# Side-chain swaps in a minibinder against a HicB antitoxin

The target is a type II toxin-antitoxin system HicB family antitoxin from Aphanizomenonaceae.

Target sequence: MLSLEYYLSLKYPMSIYPEEDGGYTVMIPDLPGCMIQGDNLEEAIENINEARELWIETVYCSGKQQIHTKTYQRWFSLDMRKLAINQALSKRNEVELIKDENTGLKMENERLKIEVEKLRMEMVYKRS

Starting binder sequence: MKNLSPEELAKFVKELARGEPPEEFKKMKKLSPETRKELYKINSKTKEGRRFFLAFGIMMYLLQ

Here is the predicted structure of the unmutated complex.
């Protein structure tokens, strides 16, 4: 038998419904009867998180009904790994491009320093 | 039941699961689904109403 802490750790999909009069209704379809409203989205999310915990604790401790264990994260996580890998590759390419530009700027800065020093030396020489 | 803290509500709902539903929940079960939806809309504007309907939803699941 799985622990209460196990069920409390699960990430369930939510359905969010904006209301005409303002506010939001949020429900967790995989947890029947777990739904609640808030006046704004932040409140609605806070409320549904509290509702989820109450629902799970009550159903678990009652022993009368099963708690659904299939979660959104299982099927979605493979696609998110692919996205994260692609983003990392794009960031790596950006870093290499910035390094190339920085090297070019450093080389030009060094050339300019040498030219200024030549001009300073030329000015001193002419005064004499 | 009114103005209950979340912890007090959790305790109330757990006790409900062991025993007889409160008279308010029995009245709610006798209403048509359409009437319950309208009462939900009206009562979801307050914290007390939201908590009442959450408790009712949990009870309905436990007693099916």

None of these binders has been made or tested; all structures and binding effects are predictions.

## Trial 1: V13->L and S44->G

The variant carrying V13->L and S44->G is predicted to be an improved binder. In the binder's first helix, V13 rests against target T58, while the longer leucine also reaches target L54. Glycine in the third helix gives up the serine's hydrogen bond to target Q37, but the backbone of binder Y40 now bonds to that residue. Either change could account for the gain, and both enter the baseline, the best design so far.

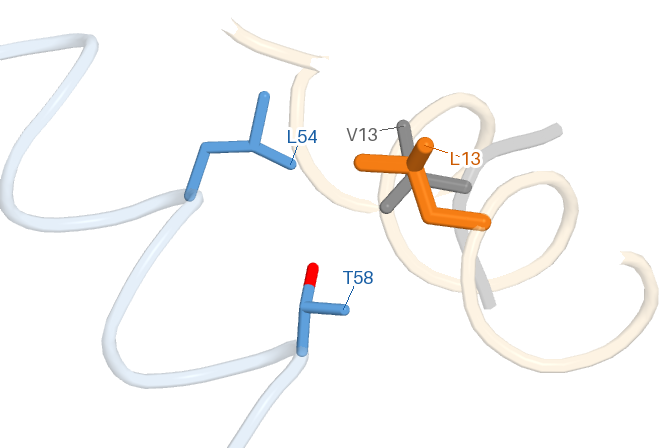
V13->L beside target L54 and T58, with the old side chain gray, the new one orange and target residues blue. In every panel, a dashed line is a polar contact in that particular model; the text follows the consensus of the predictions, so the two can differ.

## Trial 2: L9->F, Y40->F and Y61->F

Together, L9->F, Y40->F and Y61->F render the binder more potent in the prediction. Without their hydroxyls, binder residues 40 (third helix) and 61 (fourth helix) lose hydrogen bonds to the backbone of target I36 and Q66, respectively. The rings stay seated, F40 on target T25, M35, I36 and Q37, and F61 on target P32, W55, V59 and Q65. In the first helix, F9 loses the leucine's touch on target L54. Binder K41 and K45 gain salt bridges to target D21 and D39. The contributions cannot be separated, and all three swaps are kept.

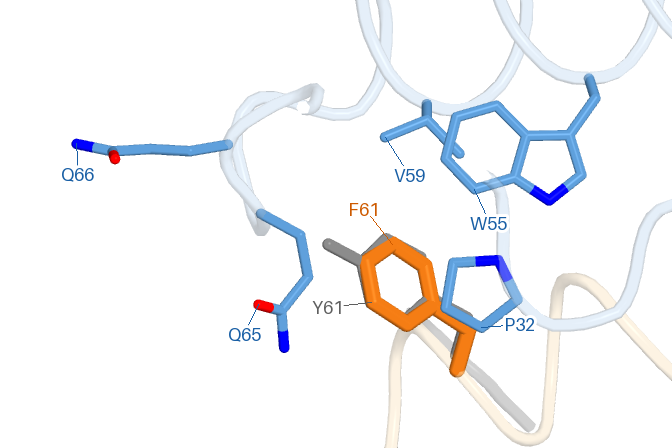
Y61->F among target P32, W55, V59, Q65 and Q66.

## Trial 3: K45->E and F61->W

When introduced together, K45->E and F61->W severely impair predicted binding. No reliable bound arrangement emerges, so only the old contacts offer clues. Binder K45, in the third helix, pairs with target D39, which a glutamate would be expected to repel. Tryptophan may also be too bulky for the site that F61 fills. The baseline stands.

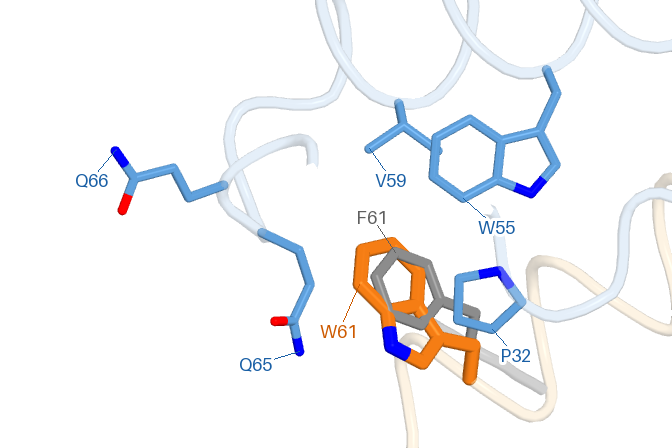
F61->W with target P32, W55, V59, Q65 and Q66.

## Trial 4: K11->E and P21->V

With K11->E and P21->V in place, computed binding is stronger than for the baseline. Neither binder position, 11 in the first helix or 21 in a loop, has a lasting contact with the target before or after. The interface therefore does not explain the gain. Both swaps are carried forward.

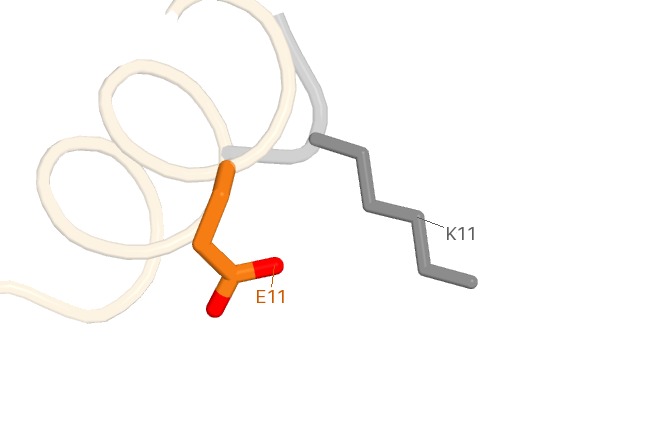
K11->E, with the old binder overlaid on the new pose and no target residue near enough to draw.

## Trial 5: L63->Q

With L63->Q, the binder is expected to bind better. This residue, at the end of the fourth helix, stays clear of the target in both forms. Elsewhere, binder L13 settles on target L54 and the backbone of A17 bonds to target K64, while binder K41 and K47 lose salt bridges. A polar side chain may suit a position left out of the interface, though the contacts give no clear cause. Q63 joins the baseline.

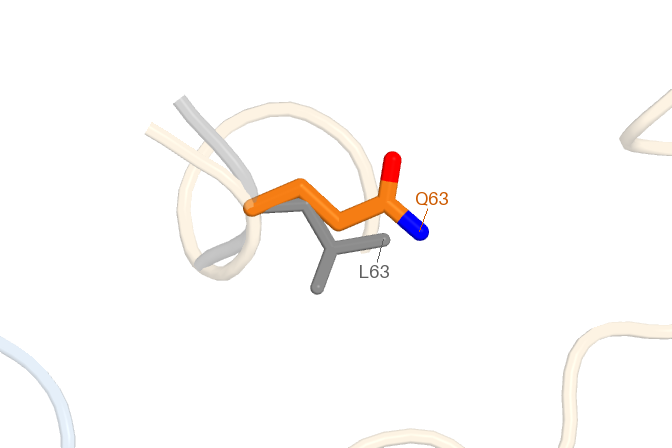
L63->Q, with no target residue near enough to draw.

## Trial 6: I58->T

For the I58->T variant, the predicted verdict is a greatly impaired binder. From the fourth helix, the isoleucine lies against target W55 and T58, and the threonine touches the same residues. The likely difference is the quality of that contact: threonine is smaller and brings a hydroxyl to a surface better served by hydrocarbon. I58 stays.

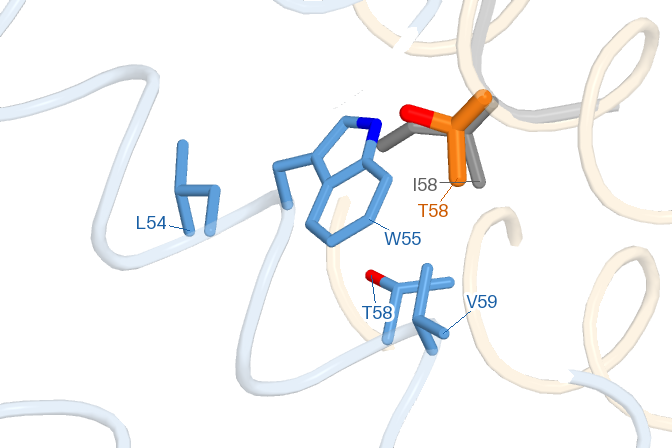
I58->T facing target L54, W55, T58 and V59.

## Trial 7: K2->A, F12->H and M59->S

K2->A, F12->H and M59->S render the modelled binder more potent. They lie in the binder's opening loop, first helix and fourth helix, and none engages the target consistently on either side of the swap. Binder F40 gains a backbone hydrogen bond to target Q37, and R50 closes on target Q37 and G38, while some other contacts lapse. The effect appears indirect and cannot be assigned to one swap. All three are retained.

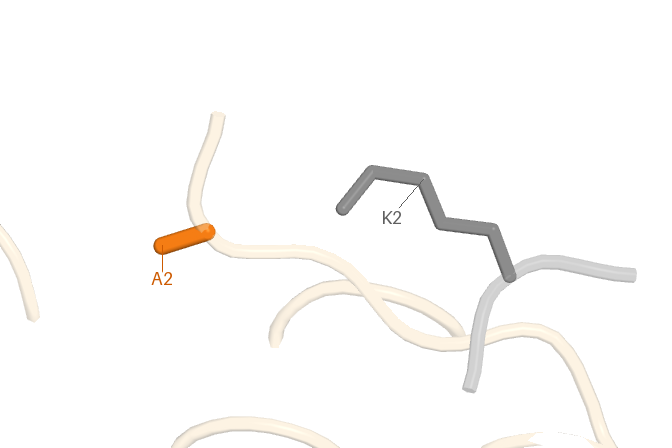
K2->A, with the old binder overlaid on the new pose and no target residue within drawing range.

## Trial 8: L62->Q

When introduced into the baseline, L62->Q sharply impairs computed binding. The leucine, late in the fourth helix, nestles against target V59, S62 and Q65. Glutamine leaves them for target K64, and the binder shifts on the target. Unlike its neighbour at 63, this position seems to need a nonpolar side chain to hold the helix in place. L62 remains.

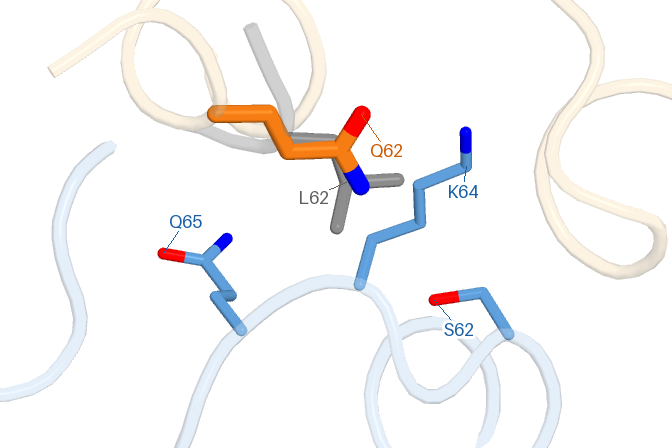
L62->Q near target S62, K64 and Q65, with the old binder overlaid on the new pose.

## Trial 9: F9->L and F61->Y

With F9->L and F61->Y in place, predicted binding is much weaker than for the baseline. Both restore starting residues. Binder F9 by now touches target L54, a contact the leucine fails to keep. Y61 retains the ring's partners and recovers its hydrogen bond to the backbone of target Q66, yet the binder moves. Lost packing at position 9 is a possible cause, although this pair cannot establish it. Neither swap is kept.

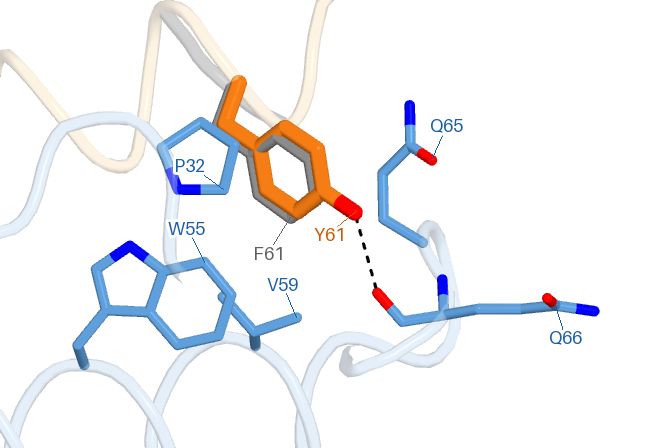
F61->Y alongside target P32, W55, V59, Q65 and Q66.

## Trial 10: F40->T

With F40->T, the binder is expected to bind far worse. The phenylalanine covers T25, M35 and Q37 on the target's strands, and its backbone bonds to Q37. Threonine keeps none of this. A broad ring can lie across neighbouring strand residues, whereas a short polar side chain probably cannot even reach them. The baseline keeps F40.

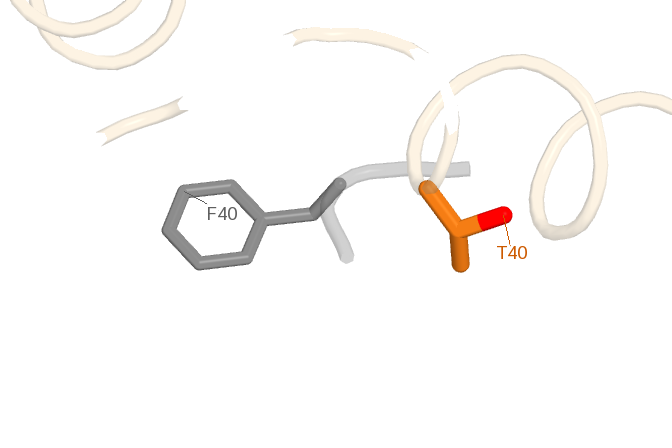
F40->T, with the old binder overlaid on the new pose and no target residue close enough to show.

## Trial 11: A10->E, L31->K and F61->Y

The variant with A10->E, L31->K and F61->Y is predicted to be a roughly equivalent binder. Binder positions 10, in the first helix, and 31, in a loop, remain off the interface. Y61 again keeps the ring's contacts and bonds to the backbone of target Q66. Tyrosine thus appears acceptable, with no evident reward for its extra bond, which points toward F9->L as the trouble in trial 9. The baseline is unchanged.

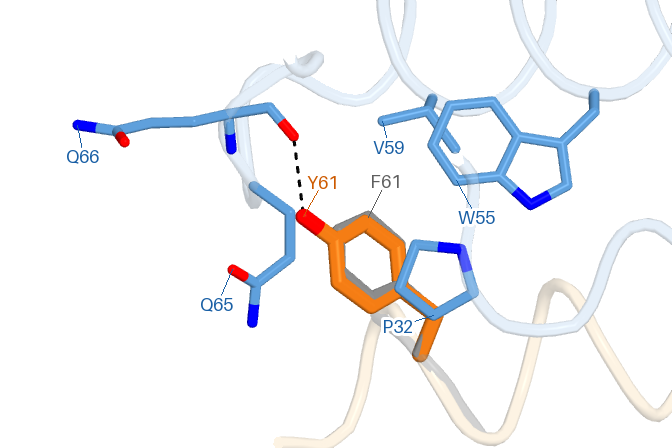
F61->Y next to target P32, W55, V59, Q65 and Q66.

## Trial 12: K45->R and I58->M

K45->R and I58->M render the binder far less potent by prediction. In the current baseline, K45 forms a salt bridge with target D21; arginine keeps the charge but only grazes target D21 and D39. Methionine still meets target W55 and T58, though its flexible, unbranched chain may fit less snugly than isoleucine. Either swap could be responsible, and both are dropped.

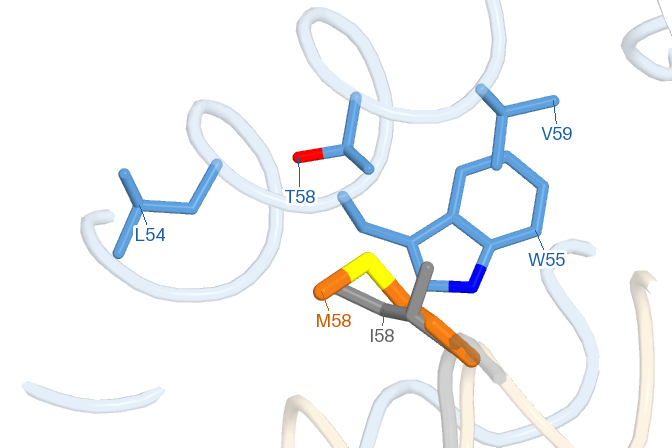
I58->M opposite target L54, W55, T58 and V59.

## Trial 13: A10->K, F40->W and F61->Y

When introduced together, A10->K, F40->W and F61->Y have little effect on predicted binding. Binder position 10 again stays away from the target, and Y61 behaves as before. W40 preserves the phenylalanine's contacts and extends to target I36. Set beside the threonine result, this suggests that the strand surface needs a large side chain and has room for more than one kind of ring. No swap is adopted.

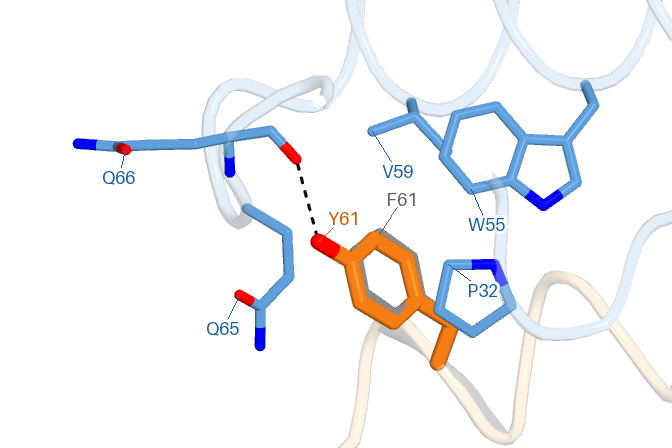
F61->Y with surrounding target residues P32, W55, V59, Q65 and Q66.

## Trial 14: K45->L and F61->I

With K45->L and F61->I in place, modelled binding falls far below that of the baseline. Leucine cannot form the salt bridge to target D21 and only brushes D39. I61 still touches target P32 and Q65 but loses W55 and V59, suggesting that hydrophobicity without the ring's reach is insufficient. The two losses are confounded, and the baseline holds.

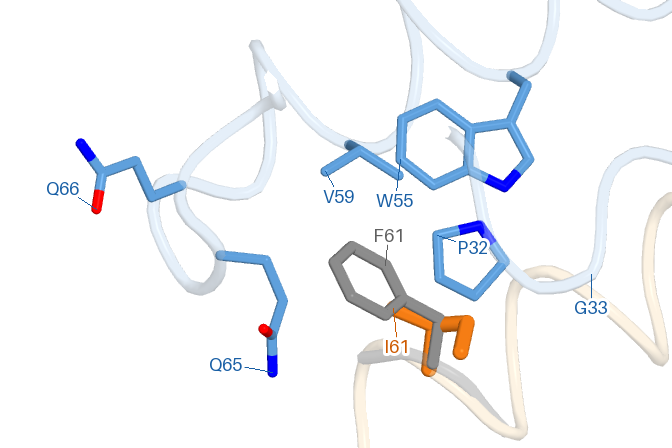
F61->I near target P32, G33, W55, V59, Q65 and Q66.

## Trial 15: L16->T and F61->S

With L16->T and F61->S, the binder is expected to bind much worse. L16, in the first helix, only skims target T58 and S62, and threonine has no persistent contact. S61 retains target P32 but gives up W55, V59 and Q65, including the backbone hydrogen bond. Removal of the ring is the likelier cause, though it is not tested alone. Both swaps are discarded.

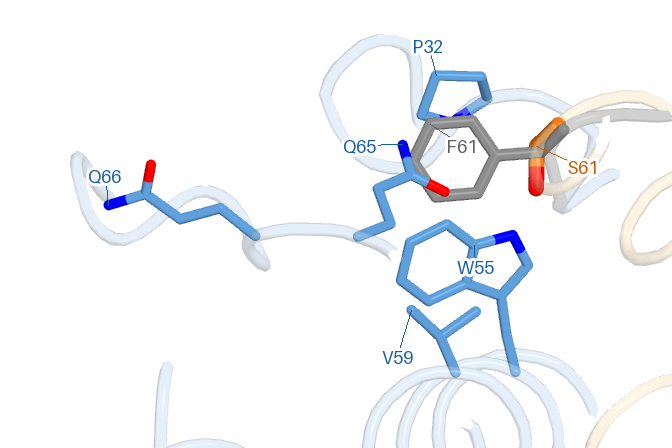
F61->S with target P32, W55, V59, Q65 and Q66.

## Trial 16: L13->P, L16->E and L62->Y

For the variant combining L13->P, L16->E and L62->Y, the computed verdict is a severely impaired binder. No dependable placement on the target is found. Proline could disrupt the first helix where L13 meets target L54, glutamate puts a charge at the interface's edge, and tyrosine may crowd the leucine's site by target V59, S62 and Q65. These remain conjectures, and the baseline keeps its leucines.

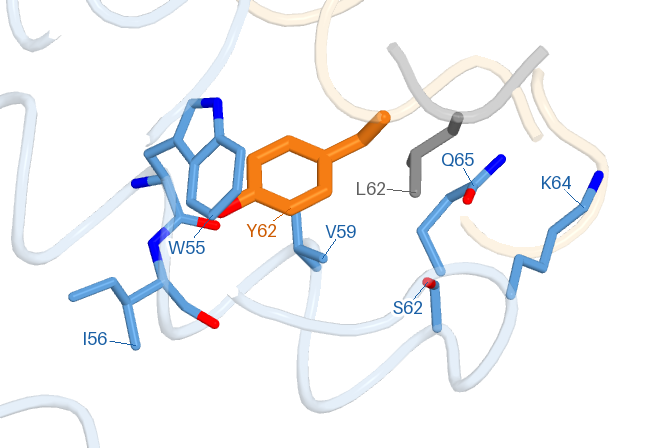
L62->Y near target W55, V59, S62, K64 and Q65, with the variant overlaid on the earlier design's pose.

## Trial 17: A17->Q

A17->Q renders the binder neither clearly more nor less potent in the prediction. The alanine, in the first helix, makes only glancing contact with target T58, C61 and S62, whereas glutamine lies firmly against T58 and C61. Binder L13 and R50 meanwhile lose contact with target L54 and G38, respectively. This edge of the interface seems to accept a longer side chain without net benefit. A17 stays.

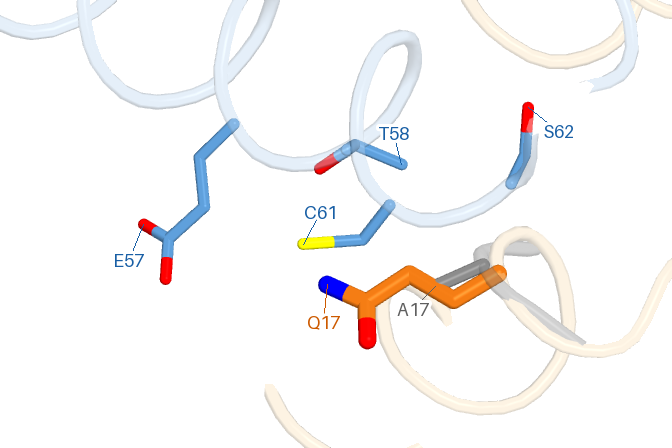
A17->Q beside target E57, T58, C61 and S62.

## Trial 18: R50->M and F61->N

When introduced together, R50->M and F61->N drastically impair predicted binding. The complex cannot be modelled with confidence. From the fourth helix, binder R50 runs along target I36, Q37 and G38, bonds to the Q37 backbone, and forms salt bridges with target D39 and E43. Methionine offers length but no charge or hydrogen-bond donor, while asparagine removes the ring at 61. Either loss might suffice, and neither swap is kept.

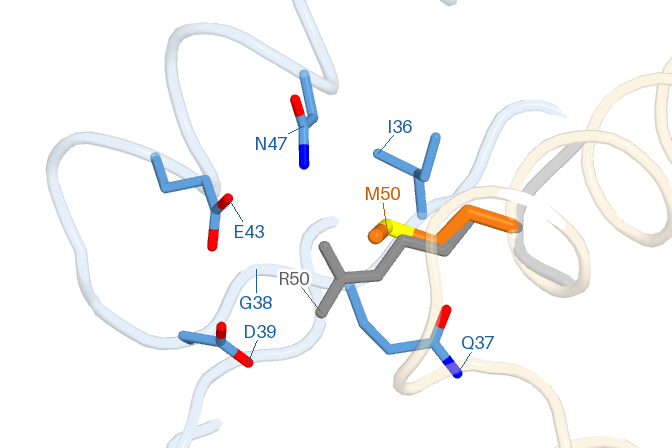
R50->M near target I36, Q37, G38, D39, E43 and N47, with the variant overlaid on the earlier design's pose.

## Trial 19: L13->I

With L13->I in place, computed binding is far weaker than for the baseline. The leucine touches target L54, whereas isoleucine meets T58, as the starting valine does. Binder F40 and R50 also loosen their hold on target Q37, and binder E38 comes near the like-charged target D21. The L54 contact lapses harmlessly in trials 13 and 17, so its loss is an incomplete explanation. Branching close to the backbone may instead alter how the helix sits. L13 is retained.

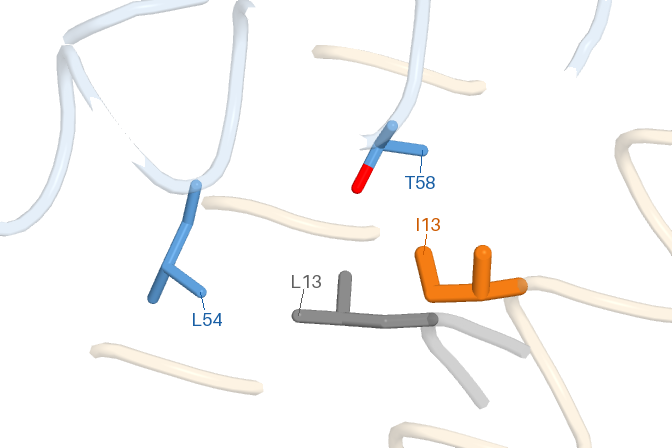
L13->I against target L54 and T58.

## The resulting design

The best design is the baseline reached in trial 7, combining the swaps of trials 1, 2, 4, 5 and 7. It is predicted to bind far better than the starting binder, with a confidently modelled interface.

Final binder sequence: MANLSPEEFAEHLKELARGEVPEEFKKMKKLSPETRKELFKINGKTKEGRRFFLAFGISMFLQQ

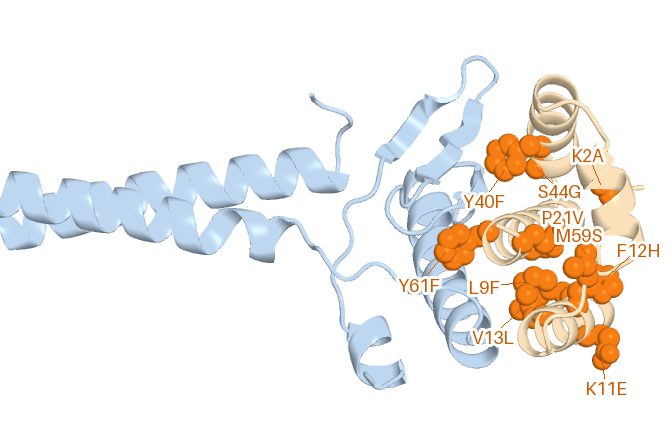
The whole final complex, with the target pale blue, the binder pale orange and side chains that differ from the start shown as orange spheres.

## What the target wants

The predictions favor well-fitted nonpolar side chains along the target's helix: binder I58 on W55 and T58, L62 by V59, and L13 and probably F9 on L54. Binder L54, never varied, rests on target A51. Aromatic rings are favored at binder 40, over target T25, M35 and Q37, and at binder 61, among target P32, W55, V59 and Q65. Phenylalanine serves at both, with tryptophan apparently tolerated at 40 and tyrosine at 61.

The target's acidic residues appear to call for positive charge, with binder R50 facing D39 and E43 and binder K45 facing D21, although neither is varied alone. Away from the interface, polar residues such as Q63 can help in the models.

The clearest things to avoid are threonine at binder 40 or 58, glutamine at 62 and isoleucine at 13. On evidence from combined swaps only, the predictions also disfavor replacing K45 or R50, and placing tryptophan or a nonaromatic residue at 61.